Mutating a minibinder against a Chitinophaga GreA/GreB family elongation factor

Our starting design was a 66-residue minibinder that lay with its second and third helices against the target, a GreA/GreB family elongation factor from Chitinophaga. All the structures and outcomes here were computed, with each change judged by scoring a predicted interface and nothing measured at the bench.

The target sequence: MNITQKSQPIIHQDDHAIILTYLGTEATDPLKTKLEQAKIVPQDEFPRDVVRLHSRVVVRDKMARMNFTYHMALPGSNQSVVAPIGMAILGLQKGEEVRLQERNGKKYYIVMEVSNPTS

The starting binder: SLKERNLKLLDKIEERVKKLKNEEQRRMYLNFVERVRKQIDKMSEHRFEAVYGAVKFDVDFIERQQ

Folding the sequences together gives this model.
């Protein structure tokens, strides 16, 4: 599975800690790769319109031309950050697009709206 | 001690997780609590607070839906 986006992901430092706790030390996981490439920022620098854990996100599937709501949950729910969609949109700003390449095909998502719990 | 306090917090949230109605959610959050417990000696206080807070937030939300 391959995740391609144009901008550097912005990841909240608390989310970074939480996801590392889940992944541990063992995985060459697309999510771990995203964390390694990301700008890790504290709360006071974290933009309000960037997808993080517990964000409620309106996502557009470009190929299906449909919007859906995605709740960025901890690993352990069916809308978790470790699901393919969750991994793809984590750290994206409103308006940003991501391509998710899997063995069976490509998916293209746009982040349409982001609602974060502290705002 | 701080470790004892944090272990008690994990015990309390684990008991709430055991009562969740959805079996898949229950299993997944129990596994996550156990990952935290196994790492507690290597975990800074700030890291523990972030992780515990995130679990508590999800559990609070799920309980309101039940």
């Amino acid at each position: 599975m391959n995740i391609t986006q144009k901008s550097q992901p912005i990841i909240h430092q608390d989310d970074h800690a939480i996801i590392l706790t889940y992944l541990g030390t063992e995985a060459t996981d697309p999510l771990k790769t995203k964390l390694e490439q990301a700008k890790i920022v504290p709360q006071d620098e974290f933009p309000r319109d960037v997808v993080r854990l517990h964000s409620r996100v309106v996502v557009r599937d470009k190929m299906a031309r449909m919007n859906f709501t995605y709740h960025m949950a901890l690993p352990g729910s069916n809308q978790s950050v470790v699901a393919p969609i969750g991994m793809a949109i984590l750290g994206l700003q409103k308006g940003e697009e991501v391509r998710l390449q899997e063995r069976n095909g490509k998916k293209y998502y746009i982040v349409m709206e982001v609602s974060n719990p502290t705002s | 001690s701080l470790k004892e306090r944090n272990l008690k917090l994990l015990d309390k949230i684990e008991e709430r997780v055991k009562k969740l109605k959805n079996e898949e959610q229950r299993r997944m959050y129990l596994n996550f609590v156990e990952r935290v417990r196994k790492q507690i000696d290597k975990m800074s206080e700030h890291r523990f607070e972030a992780v515990y807070g995130a679990v508590k937030f999800d559990v609070d939300f799920i309980e309101r839906q039940q």

Along a target helix, the binder's Ala50 rested on Asp14, Val51 on Ile18 and Phe32 on Tyr22, while its Arg35, Gln39 and Arg47 supplied hydrogen bonds. In a target loop, Leu74 was covered by the binder's Tyr29, Ala54, Val55 and Asp58. That aspartate also hydrogen-bonded to the target's Leu74 backbone and His54, and the binder's Phe57 lay against the target's His54 and Pro117.

The first design changed tyrosine 29 to threonine, and it ranked better than the start. The tyrosine, on the second helix, had leaned on the target's Leu74, whereas threonine only grazed Gly76. A smaller side chain may have let the helix settle more comfortably against the loop, though the contacts alone did not explain the gain. Thr29 was carried forward.

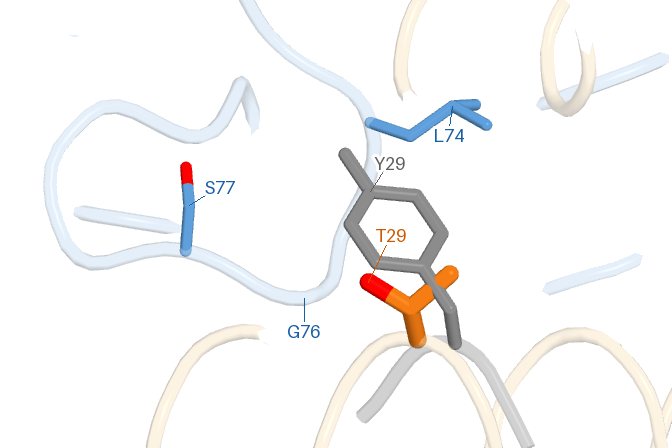
Tyrosine 29 to threonine, with the old side chain gray, the new one orange, and the target's Leu74, Gly76 and Ser77 blue. These views use one predicted model apiece and draw its polar contacts as dashes; the text goes by what most predictions agree on, which may be fewer bonds.

Changing methionine 28 to leucine left the design about level with the best design so far. Both hydrophobic side chains rested on the target's Gly76, so either could apparently do that job. Methionine stayed.

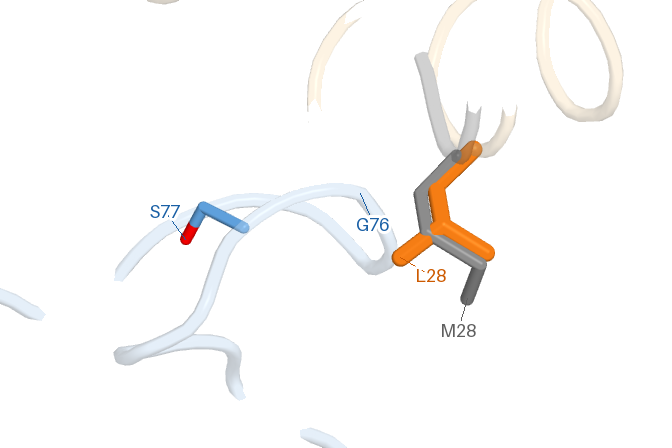
Methionine 28 to leucine, beside the target's Gly76 and Ser77.

The next design combined methionine 28 to arginine, alanine 50 to glycine and phenylalanine 57 to methionine, and it ranked far worse. The original residues had covered, respectively, the target's Gly76, its Asp14 and Ile18, and its His54 and Pro117. Afterward the binder could not be placed reliably. No single mutation could be blamed, and none was kept.

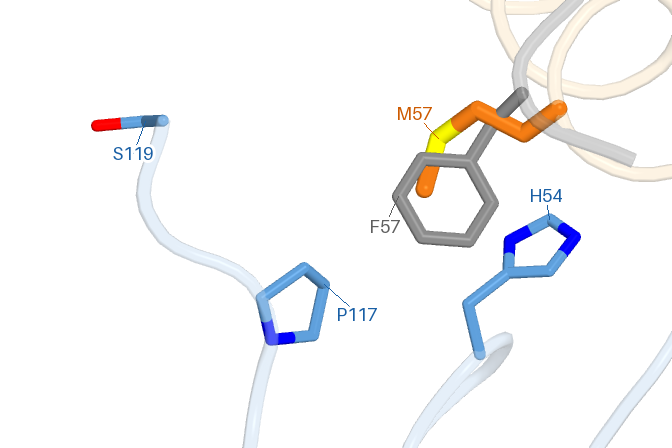
Phenylalanine 57 to methionine, with the target's His54, Pro117 and Ser119.

Methionine 43 to serine was predicted to diminish binding. From a binder loop, the methionine had reached the target's Thr21. Serine is probably too short to do the same, although the new complex was too uncertain to tell.

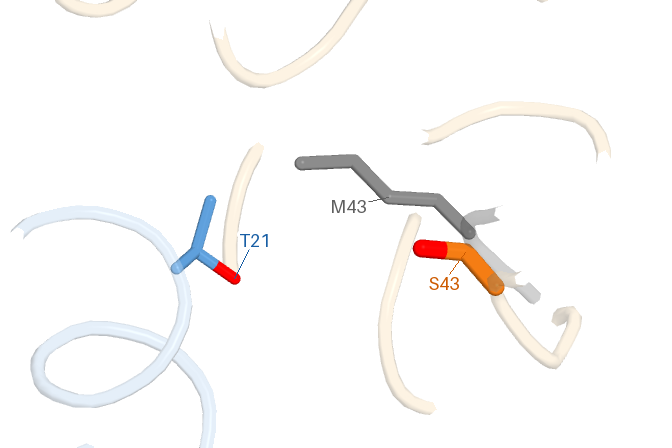
Methionine 43 to serine, near the target's Thr21.

With phenylalanine 32 to tryptophan, the ranking hardly moved. Phenylalanine had touched the target's Tyr22, Leu74 and Pro75, and the larger ring added Ile18, Thr21 and a hydrogen bond to the Pro75 backbone. Meanwhile the binder's Asp58 lost its bond to the target's Leu74 backbone, perhaps offsetting those gains. Tryptophan was not adopted.

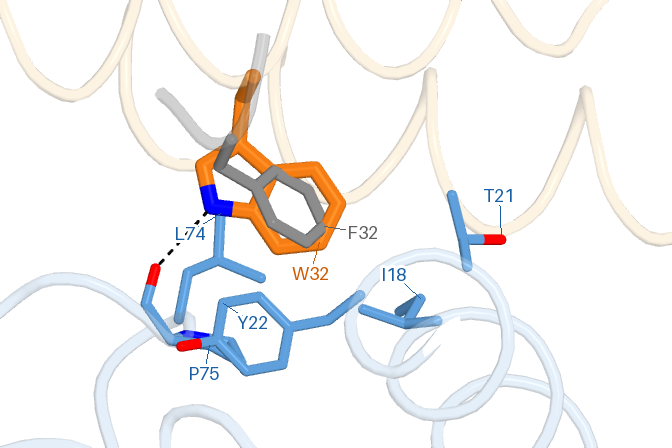
Phenylalanine 32 to tryptophan, among the target's Ile18, Thr21, Tyr22, Leu74 and Pro75.

Phenylalanine 61 to histidine, late in the third helix, made no real difference by the score. Neither ring kept a steady hold on the target, and the best design so far stood.

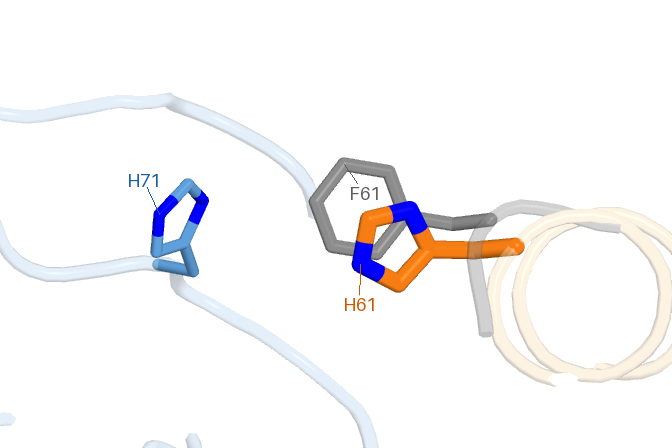
Phenylalanine 61 to histidine, with the target's His71.

Valine 51 to glutamine proved far inferior by the score. Valine had sat against Ile18 and Thr21 on the target helix, and with glutamine no dependable arrangement emerged. A longer, polar side chain plausibly fitted poorly where a compact hydrophobic one had been.

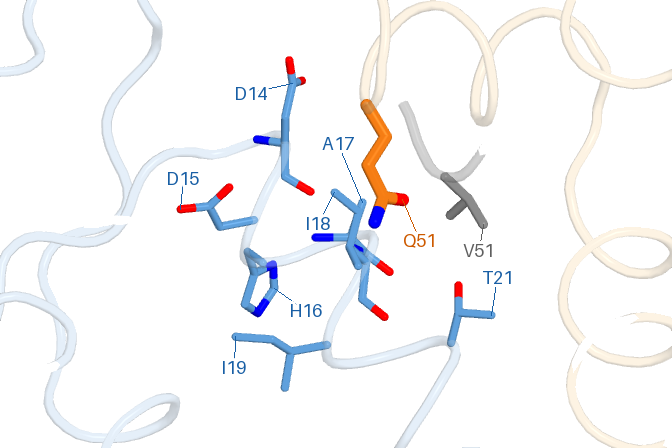
Valine 51 to glutamine, laid onto the earlier design's pose, by the target's Ala17, Ile18 and Thr21.

Then came phenylalanine 32 to leucine, aspartate 58 to glutamate and phenylalanine 61 to glutamate, which together ranked worse. Leu32 held on to the target's Tyr22 but let go of Leu74 and Pro75. The binder's Glu58 touched the target's Leu74 without the aspartate's hydrogen bonds, and Glu61 found no lasting partner. Either the lost packing or the lost bonds could have mattered, and the combination was dropped.

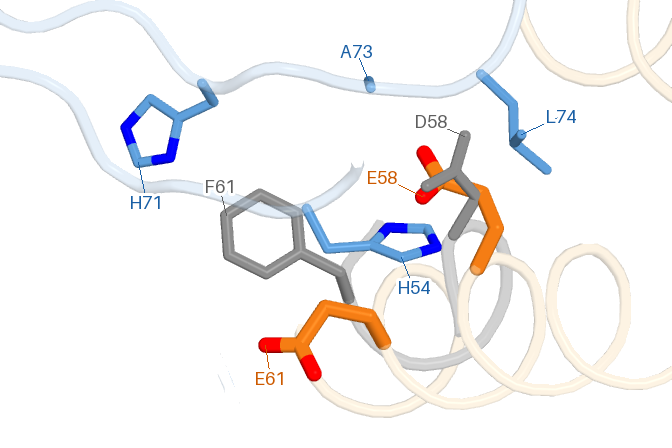
Aspartate 58 to glutamate and phenylalanine 61 to glutamate, with the target's His54, His71, Ala73 and Leu74.

Aspartate 58 to glutamate on its own was predicted to boost binding. Here glutamate preserved the hydrogen bonds to the target's His54 and Leu74 backbone, along with the packing against Leu74. Elsewhere, the binder's Phe32 picked up the target's Ile18, while Val51 left the target's Thr21. The extra methylene may have allowed the same bonds at a more comfortable spacing. This became the best design so far, carrying Thr29 and Glu58.

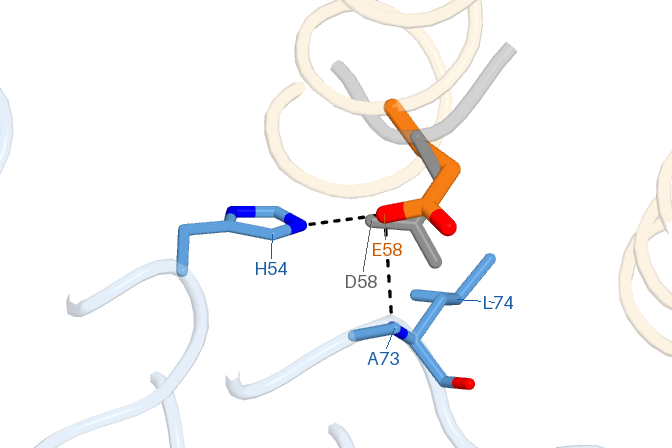
Aspartate 58 to glutamate, facing the target's His54, Ala73 and Leu74.

On that background, phenylalanine 61 to arginine ranked worse. Where phenylalanine had made no stable contact, arginine brushed the target's Ala73, and the binder's Glu58 lost its hydrogen bonds to the target. Possibly the positive charge, a helical turn away, drew the glutamate from its partners in this pose.

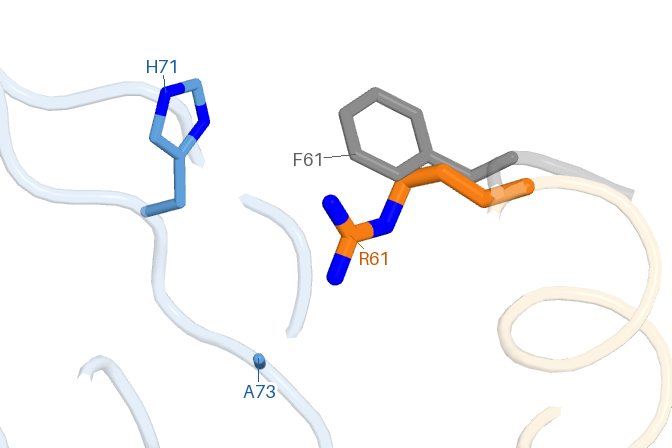
Phenylalanine 61 to arginine, near the target's His71 and Ala73.

Phenylalanine 32 to leucine, taken alone, was predicted to diminish binding sharply. The ring had spanned the target's Ile18, Tyr22 and Leu74, but leucine reached only Tyr22. With the rest of the binder unchanged, it seemed too small to bridge the target's helix and loop.

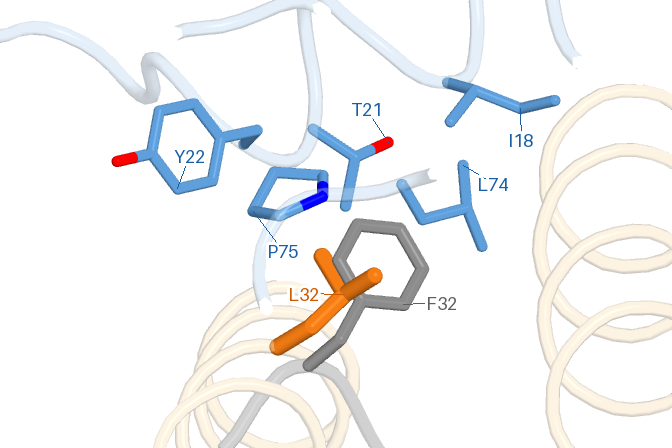
Phenylalanine 32 to leucine, with the target's Ile18, Tyr22 and Leu74.

A design with arginine 27 to tyrosine ranked about the same as the best design so far. Neither side chain consistently engaged the target from this spot on the second helix, and arginine remained.

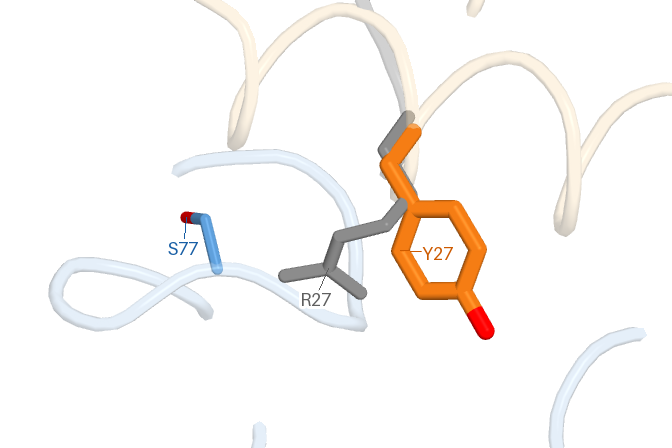
Arginine 27 to tyrosine, near the target's Ser77.

When the mutation was alanine 50 to methionine, the design ranked far worse. Alanine's methyl group had rested on the target's Asp14, and the variant had no trustworthy placement. There was probably too little room for a long side chain.

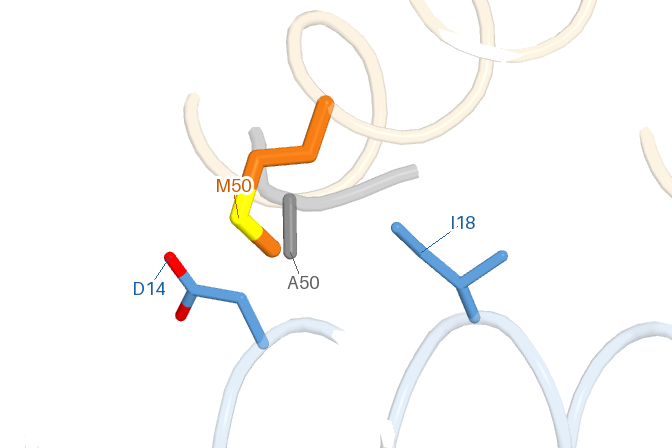
Alanine 50 to methionine, beside the target's Asp14 and Ile18.

Alanine 50 to phenylalanine was greatly inferior by the score as well. Again the close approach to the target's Asp14 gave way to an uncertain complex, reinforcing the suspicion that hydrophobic bulk did not suit a tight spot beside an acidic residue.

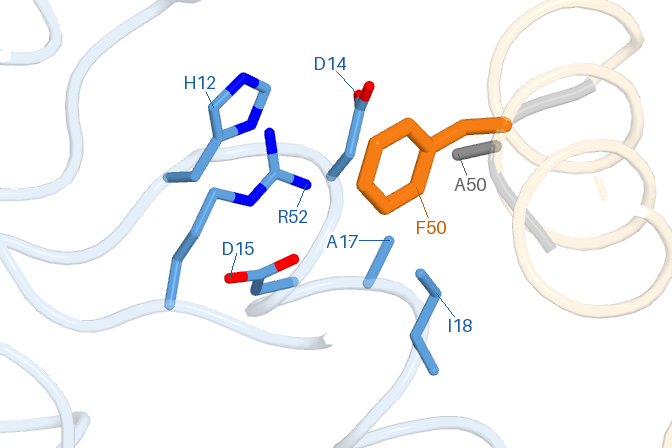
Alanine 50 to phenylalanine, overlaid on the earlier design's pose, with the target's Asp14, Ala17 and Ile18.

Glutamate 58 to valine was predicted to diminish binding severely. Glutamate had bonded to the target's His54 and Leu74 backbone, and a valine side chain cannot make hydrogen bonds. That loss is a likely cause, though the binder's position was now too doubtful to inspect.

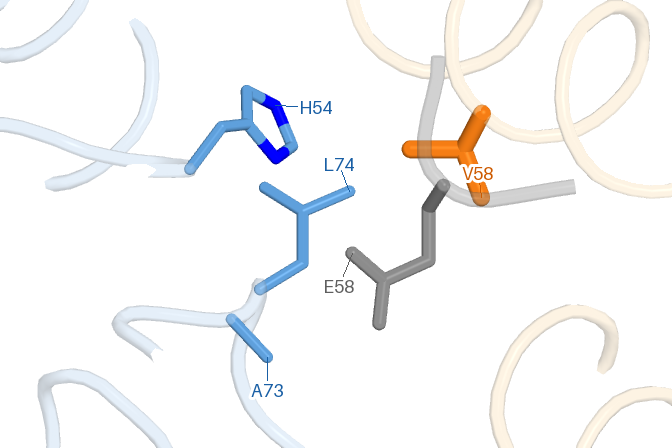
Glutamate 58 to valine, with the target's His54, Ala73 and Leu74.

Glutamate 24 to serine left the ranking essentially unchanged. Glutamate, early in the second helix, had only skimmed the target's Ser77 and Asn78, so little seemed lost when serine fell out of contact. The mutation was not kept.

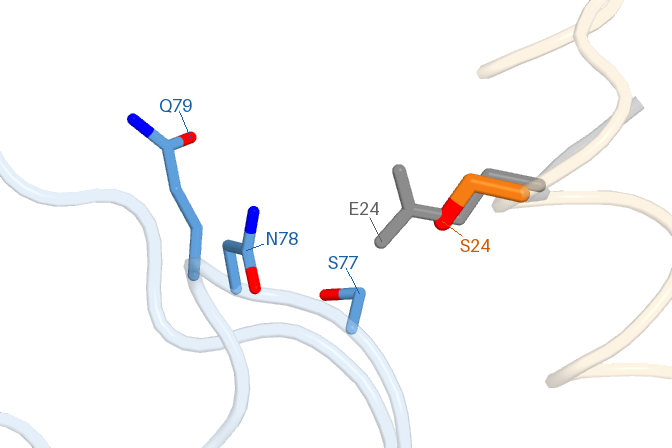
Glutamate 24 to serine, near the target's Ser77, Asn78 and Gln79.

Another design joined glutamate 24 to glutamine, histidine 46 to phenylalanine and alanine 50 to serine, and it was inferior by the score. Gln24 still grazed the target's Asn78, Phe46 turned a faint touch on the target's Gln13 into packing, and Ser50 added a hydrogen bond to the target's Asp14. These contacts did not explain the decline, and all three mutations were set aside.

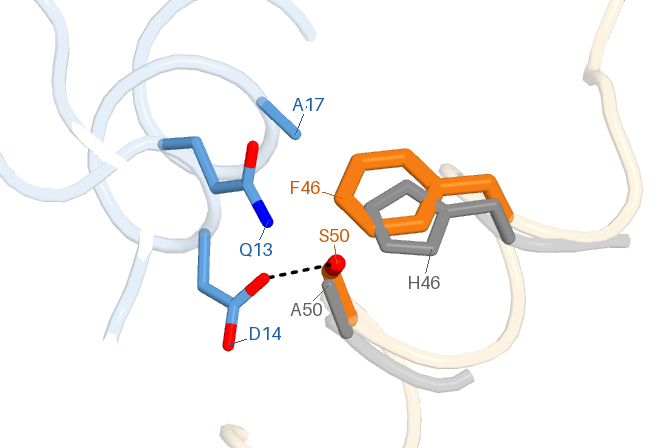
Alanine 50 to serine and histidine 46 to phenylalanine, with the target's Gln13, Asp14 and Ala17.

Then came phenylalanine 32 to leucine, phenylalanine 57 to arginine and phenylalanine 61 to arginine, which together ranked far better. The binder shifted on the target. Phe57 had lain on the target's His54 and Pro117, but Arg57 formed a salt bridge with its Asp14. Arg61, at a previously idle position, took over the packing on that histidine and proline and hydrogen-bonded to the histidine. Leu32 kept the target's Ile18 and Tyr22 and gave up Leu74, which the binder's Met28 now reached. The binder's Arg27 gained a bond to the target's Gly76 backbone, while Arg47 lost its bond to the target's Thr21 and Ala50 left the target's Asp14.

Leu32 and Arg61 had each ranked worse alone, so their effects depended on their company. The salt bridge may have favored a pose that suited both, but Arg57 was never tried alone, and the credit belonged to the trio. All three went into the best design so far.

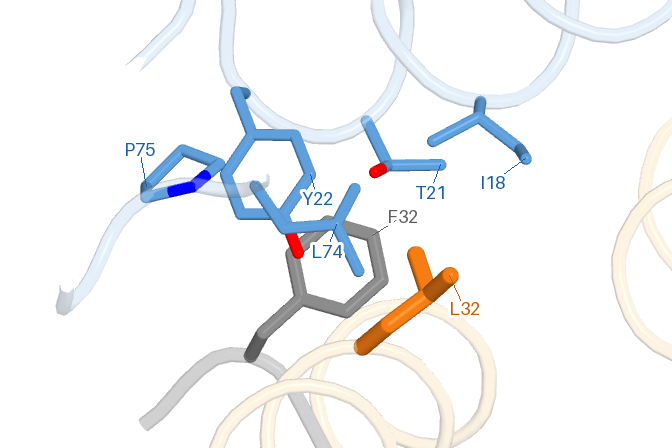
Phenylalanine 32 to leucine, among the target's Ile18, Thr21, Tyr22, Leu74 and Pro75.

Glutamate 24 to glutamine, now by itself, ranked on a par with that design. Glutamate had hydrogen-bonded to the target's Ser77 in the shifted pose, and glutamine made no persistent contact, suggesting that this bond contributed little. Glutamate stayed.

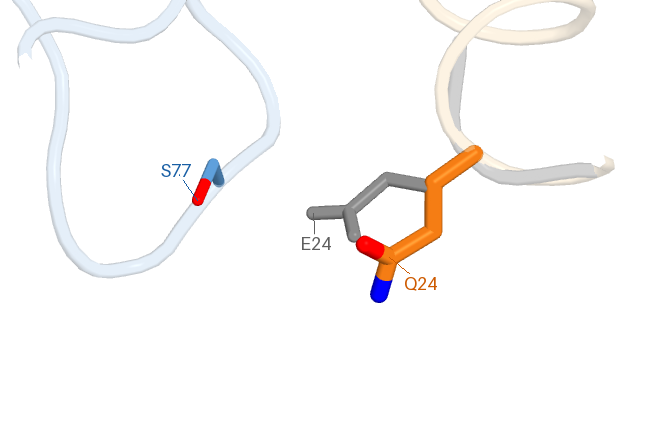
Glutamate 24 to glutamine, beside the target's Ser77.

The best design overall therefore carried Thr29, Leu32, Arg57, Glu58 and Arg61. It was far superior to the start by the score, and its interface was predicted with confidence.

Its sequence: SLKERNLKLLDKIEERVKKLKNEEQRRMTLNLVERVRKQIDKMSEHRFEAVYGAVKREVDRIERQQ

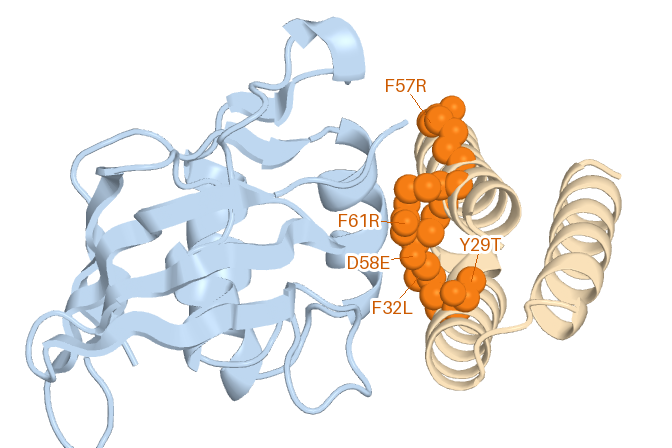
The whole final complex, with the target pale blue, the binder pale orange, and side chains that differ from the start as orange spheres.

So what did this target want from a binder? On the binder's second helix, the predictions favored threonine over tyrosine at 29, a hydrophobic residue at 28 against the target's loop, and another at 32 on the target's Ile18 and Tyr22. Position 32 did best as an aromatic in the original pose, with leucine favored only alongside the two new arginines. Nearby, the binder's polar Arg35 and Gln39 bonded to the backbone of the target helix.

On the third helix, the predictions favored compact residues at 50 and 51, glutamate at 58 bonding to the target's His54, and, together with Leu32, arginines at 57 and 61 facing the target's Asp14 and its His54 and Pro117. They argued against bulk at 50, glutamine at 51, valine at 58, serine in place of the binder's Met43, and introducing Leu32 or Arg61 alone.